Editing an antibody Fv against Stage V sporulation protein AE

The surface covered by the binder on Stage V sporulation protein AE, from Alicyclobacillaceae, is mostly helical, with strands and loops alongside. It mixes arginines and acidic residues with hydrophobic side chains. The sequence used may be a single domain of the protein.

Target: MNKRRVILVTDGDIVAQRALEDVAKELGARVISRSGGHPTPLDGEDVIRFILMTPHDPVIVMVDDNGSRGQGPGENVIKALCLDHRITVIGILAVASDTRYVRGAKVDFSVDRNGRIVDAAVNKNGYRLRSKRKVLFGDTVDILRKIHSPILVGIGDIGKMRGADHFRRGCPITREALRIIIELDCARPHALAPTFL

Starting Fv: VH: QVQLQQSGAELVKPGASVKLSCKASGYTFTNYPIHWVKQRPGQGLEWIGEIKTYDGDTNYNQIFEGKATLTVDKSSTTAYLQLSSLTSEDSAVYYCARDGSFRQYFDYWGQGTSVTVSS VL: DIVMTQSPSSLTVTAGEKVTMTCKSSQSLYDSIIKRLLLTWYQQIPGQPPKLLIYWASVRASGVPDRFTGSGSGTDFTLTISSVQAEDLAVYYCQNSDSNTITFGVGTKLELK

All structures and binding effects described here were predicted by computer, and none was measured. Residues marked VH or VL belong to the binder and are numbered sequentially along each chain, without an antibody numbering scheme. Each step was compared with the parent, meaning the best design up to that point. The first parent was the starting Fv, which could not be placed reliably on the target.

Step 1. The edit VH S101->A, in CDR-H3, ranked worse than the parent. It removed a hydroxyl and left a small nonpolar side chain. Neither version had a dependable position on the target, so there were no contacts to explain the drop. The starting Fv remained the parent.

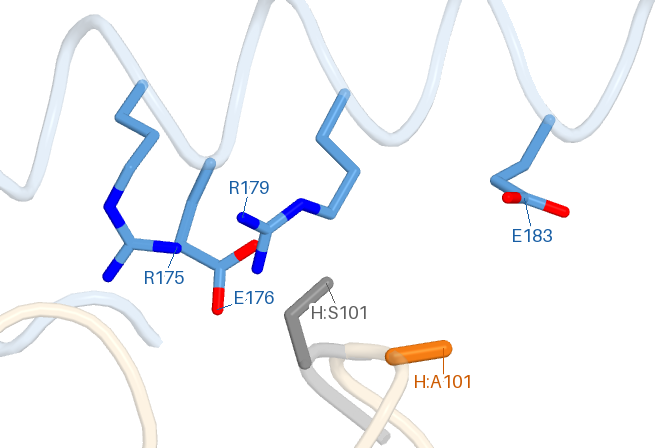
VH S101->A with target residues R175, E176, R179 and E183, showing the old side chain in gray, the new one in orange and the target's residues in blue. Only one of the repeated predictions is pictured each time, with dashes for its possible hydrogen bonds; the text follows the consensus of the predictions, so the two can differ.

Step 2. With VH Y54->K in CDR-H2 and VL V59->T in CDR-L2, predicted affinity fell. One edit exchanged an aromatic ring for a flexible positive side chain, and the other made a small branched residue polar. The binding geometry was uncertain both before and after, and the loss could not be assigned to either edit. Both were discarded.

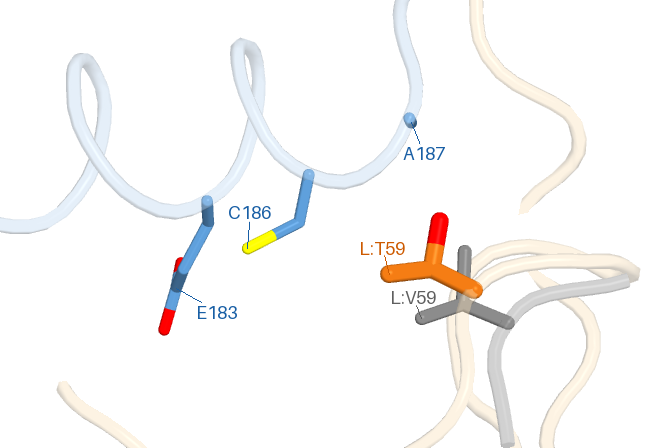
VL V59->T, shown with target residues E183, C186 and A187.

Step 3. VH R103->K, in CDR-H3, came out ahead in the prediction. The Fv now had a credible placement, in which VH K103 just grazed the target's I117. Lysine keeps the positive charge but replaces the broad guanidinium group with a smaller amine, which may have let the loop settle against the target. So faint a contact hardly explained the gain on its own. This design became the parent.

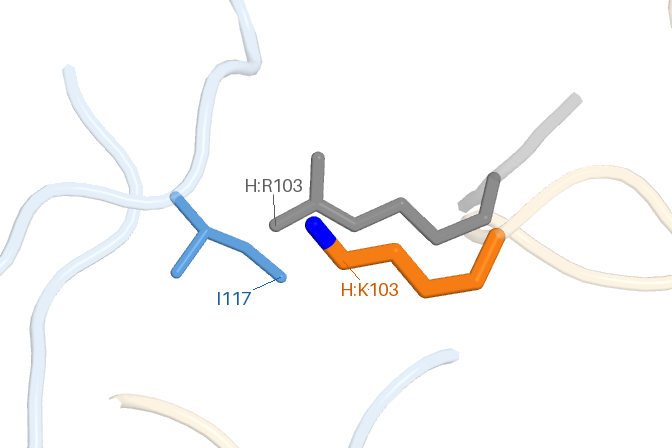
VH R103->K, shown with target residue I117.

Step 4. Predicted affinity decreased sharply with VH F102->Y, in CDR-H3. The phenylalanine had rested against the target's I117, I180, E183 and L184, a largely hydrophobic patch where a strand meets a helix. With tyrosine, the Fv lost its defined placement. An added hydroxyl needs room and a polar partner or water, and the loop as arranged in this particular parent may not have offered them. The edit was dropped.

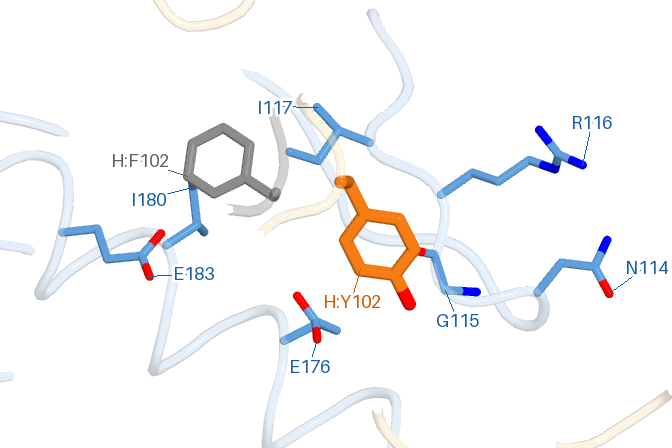
VH F102->Y amid target residues including I117, E176, I180 and E183.

Step 5. The pair VH Y32->F in CDR-H1 and VH Y105->N in CDR-H3 ranked far worse. VH Y32 had been in marginal contact with the target's R179, and VH Y105 with its E183. The edits took the hydroxyl from the first and the ring from the second, and no reliable complex was predicted afterward. Such light contacts did not account for a loss this large, and the two effects could not be separated. The parent stayed as it was.

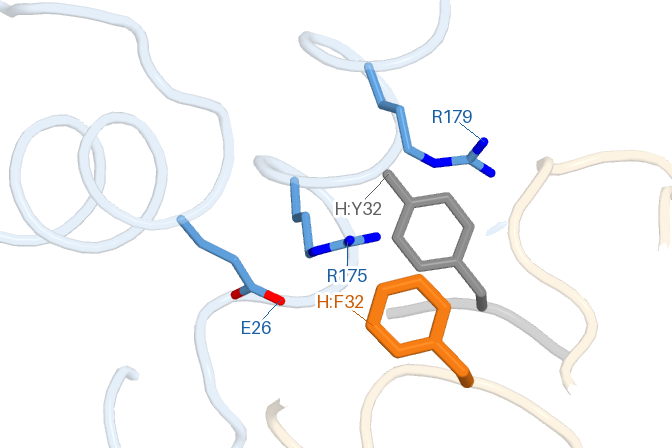
VH Y32->F, shown with target residues E26, R175 and R179.

Step 6. Combining VH G100->N in CDR-H3 with VL I33->L in CDR-L1 gave a much lower predicted affinity. VH G100 had brushed the target's E183, while VL I33 had packed against its F109, I117 and D119. The edited Fv had no clear docking position. Asparagine adds bulk and restricts a backbone that glycine leaves free, and leucine branches at a different carbon from isoleucine. Either could have spoiled a close fit, and neither was kept.

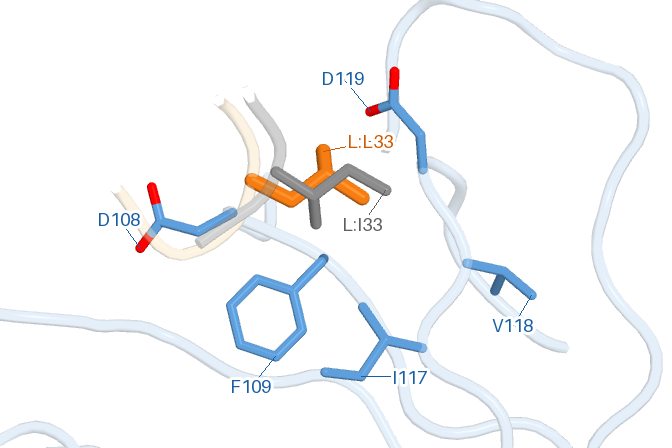
VL I33->L beside target residues including F109, I117, V118 and D119.

Step 7. VH S101->G, in CDR-H3, came out far behind the parent in the prediction. The serine had made only a glancing contact with the target's E183, yet without it the placement became uncertain. The contacts did not explain this, although a change in the loop's preferred shape within this parent was one possibility. Serine was retained.

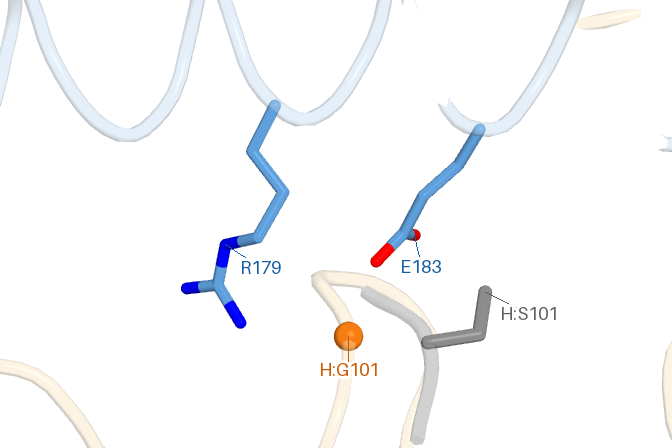
VH S101->G, shown with target residues R179 and E183.

Step 8. Two CDR-L1 edits, VL I33->Y and VL R36->K, made predicted affinity fall steeply. VL I33 had lain against the target's F109, I117 and D119. VL R36 had packed against the target's L184 and hydrogen bonded to its backbone. None of this could be confirmed in the variant, whose position was unreliable. Tyrosine may have been too large for the isoleucine's place, or lysine too short to reproduce the arginine's contacts. Both edits were set aside.

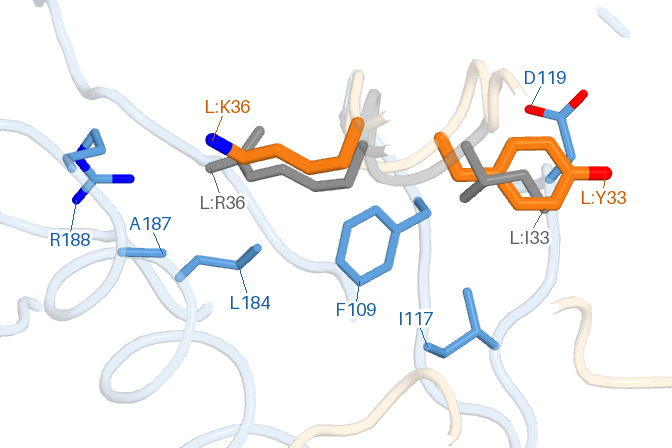
VL I33->Y and VL R36->K with target residues including F109, I117, D119 and L184.

Step 9. The design carrying VH T28->N in CDR-H1 and VH F102->M in CDR-H3 ranked much worse. VH T28 had leaned on the target's E26, and VH F102 had covered its I117, I180, E183 and L184. The prediction no longer settled on a binding arrangement. Methionine is hydrophobic but lacks a ring's flat, rigid face, which could have mattered on that patch, though the VH T28 edit might equally have contributed. The parent was unchanged.

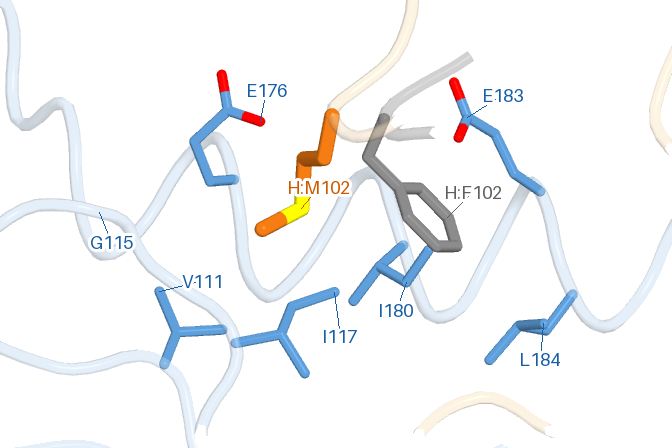
VH F102->M among target residues including I117, I180, E183 and L184.

Step 10. On its own, VH F102->R in CDR-H3 produced a large decrease in predicted affinity. The phenylalanine's packing on the target's I117, I180, E183 and L184 gave way to an Fv with no trustworthy placement. Arginine could in principle have paired with the target's E183, but it probably brought a charge onto a surface better suited to an aromatic ring. It was not carried forward.

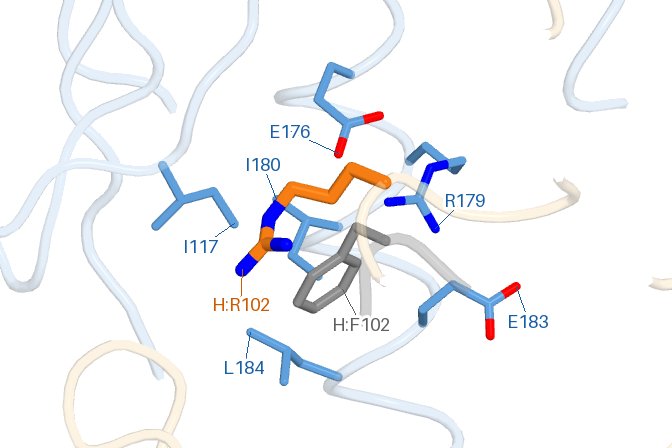
VH F102->R with target residues including I117, R179, I180, E183 and L184.

Step 11. Predicted affinity was far lower with VH D99->T in CDR-H3 and VL V59->P in CDR-L2. VH D99 had only skimmed the target's R179, and VL V59 its A187, and the variant could not be docked with confidence. Threonine removed a negative charge near an arginine, while proline constrained the backbone and removed an amide hydrogen. Either might have disturbed a loop, but the sparse contacts did not settle the cause. The step 3 design remained the parent.

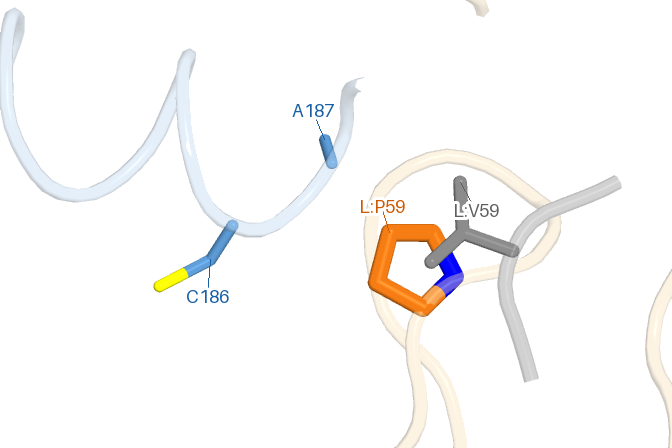
VL V59->P, shown with target residues C186 and A187.

Step 12. When VH N31->H and VH Y32->D were made together in CDR-H1, predicted affinity rose. VH N31 had packed against and hydrogen bonded to the target's R175, with a backbone hydrogen bond to its R179. VH H31 packed against and hydrogen bonded to both R175 and E26 of the target, and its backbone bond went to R175 instead. Where VH Y32 had made only slight contact with the target's R179, VH D32 formed a salt bridge. VL I34 also gained packing on the target's I117. Histidine can both donate and accept hydrogen bonds, and aspartate complements arginine, so both plausibly suited this charged area. Neither was tested alone, and they entered the new parent together.

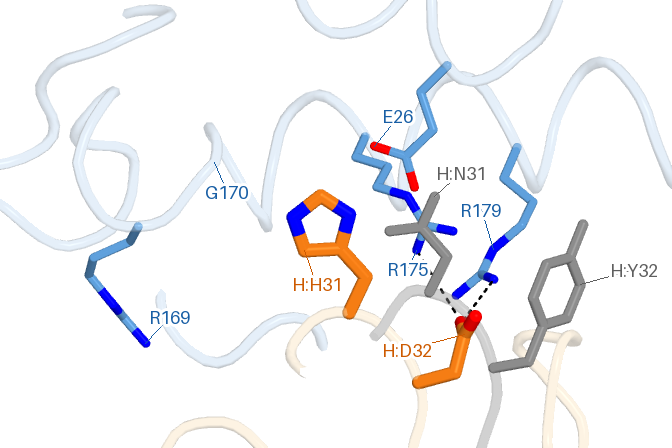
VH N31->H and VH Y32->D with target residues including E26, R175 and R179.

Step 13. VH F102->Y together with VH Y105->R, both in CDR-H3, ranked better. VH Y102 kept the phenylalanine's packing on the target's I117 and I180, but not on E183 and L184. VH Y105 had by now been hydrogen bonding to the target's E183, whereas VH R105 had no persistent target contact, and VH Q104 took up a hydrogen bond to that glutamate. VL I33 gained packing on the target's V118, and VL W56 on its I180. VL R36 lost its bond to the backbone of the target's L184, and a potentially repulsive approach between VH K52 and the target's R116 disappeared.

These scattered changes suggested that the Fv had shifted on the surface. The same tyrosine had been very costly in step 4, so its effect apparently depended on VH R105, the new CDR-H1 or both. The pair was carried forward, with no way to credit either edit separately.

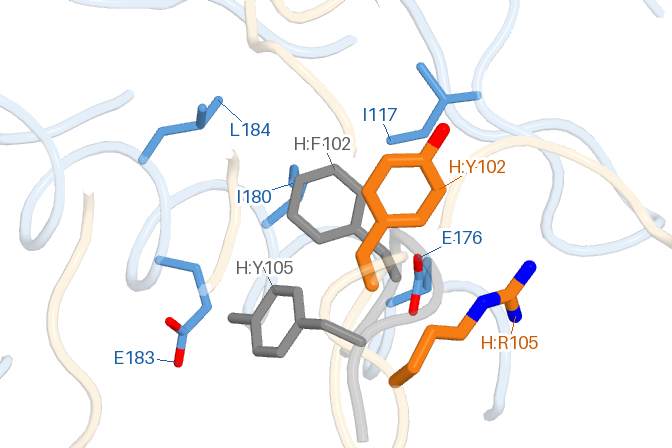
VH F102->Y and VH Y105->R with target residues including I117, I180, E183 and L184.

Step 14. VH S101->G, tried again in the current CDR-H3, increased predicted affinity. The serine had lightly touched the target's R179 and E183, and the glycine grazed only E183. Next door, VH Y102 gained a hydrogen bond from its backbone to the target's E183. Glycine allows backbone angles that are difficult for other residues, which may have let this version of the loop make that bond. Since the identical edit had caused a large drop in step 7, the benefit evidently relied on edits made in between. This design became the parent.

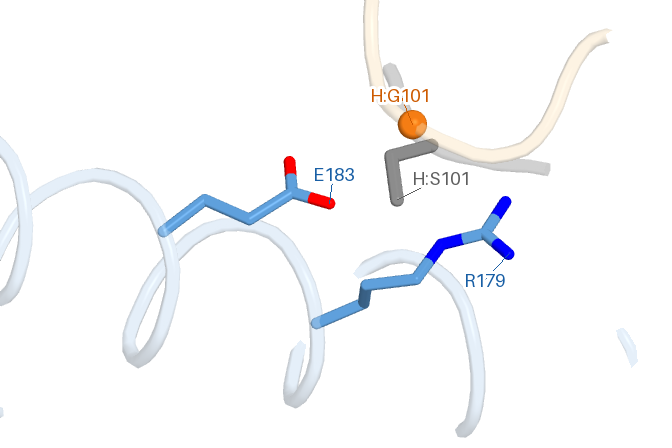
VH S101->G, shown with target residues R179 and E183.

Step 15. With VH I34->M, in CDR-H1, predicted affinity was essentially unchanged. Neither side chain made lasting contact with the target, which fitted a neutral exchange of one hydrophobic residue for another. VH D32 picked up a salt bridge to the target's R175, but this brought no clear advantage, and the edit was not kept.

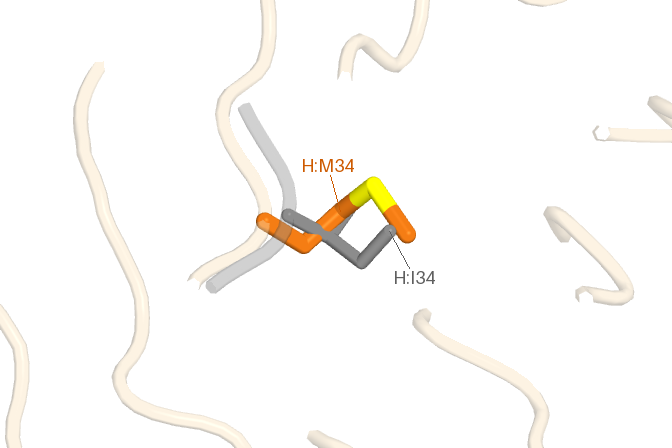
Close-up of VH I34->M, with no target residue near enough to be drawn.

The best design overall was the one from step 14. It ranked far better than the starting Fv and had a confidently predicted interface. It carried VH N31->H, Y32->D, S101->G, F102->Y, R103->K and Y105->R, with VL unchanged.

Final Fv: VH: QVQLQQSGAELVKPGASVKLSCKASGYTFTHDPIHWVKQRPGQGLEWIGEIKTYDGDTNYNQIFEGKATLTVDKSSTTAYLQLSSLTSEDSAVYYCARDGGYKQRFDYWGQGTSVTVSS VL: DIVMTQSPSSLTVTAGEKVTMTCKSSQSLYDSIIKRLLLTWYQQIPGQPPKLLIYWASVRASGVPDRFTGSGSGTDFTLTISSVQAEDLAVYYCQNSDSNTITFGVGTKLELK

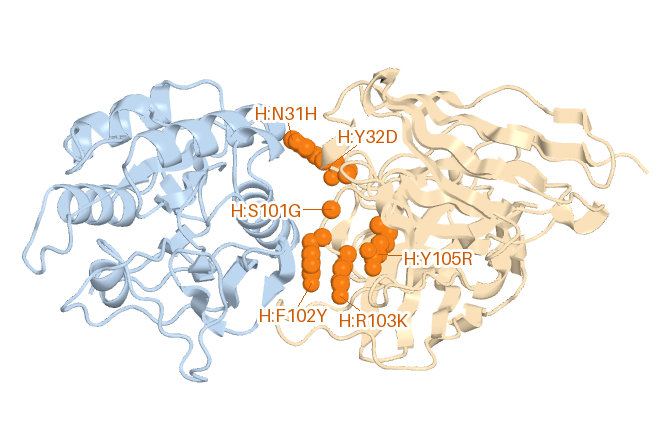
The whole final complex, with the target in pale blue, the binder in pale orange and side chains that differ from the start as orange spheres.

On the target's charged helical surface, the predictions favored complementary polar residues. VH H31 hydrogen bonded to the target's E26 and R175, and acidic VH D32 paired with its R179. CDR-H3 contributed backbone hydrogen bonds from VH G100 to the target's R179 and from VH Y102 to its E183, which VH Q104 also engaged. Glycine at VH 101 was favored only in the later loop, and lysine was preferred to arginine at VH 103.

On the hydrophobic surface, they favored aromatic and branched side chains. A ring at VH 102 covered the target's I117 and I180, with the choice of phenylalanine or tyrosine depending on the surrounding edits. VL I33 and VL I34 packed around the target's F109 and I117, and VL W56 lay along its I180, E183, L184 and A187. Further packing came from VH Y54 on the target's R169, VL V59 on its A187 and VL R36 on its L184, although VL R36 also sat near the like charge of the target's R188. Several of these roles rested on modelled contacts alone, without an edit that isolated them.

The predictions argued most directly against arginine at VH 102. Methionine there, asparagine at VH 100, threonine at VH 99 and the replacements at VL 33, 36 and 59 also merit caution, though each was tried only alongside another edit. Above all, the predictions favored judging CDR-H3 edits in their current context, since the same substitution could rank far worse in one parent and better in another.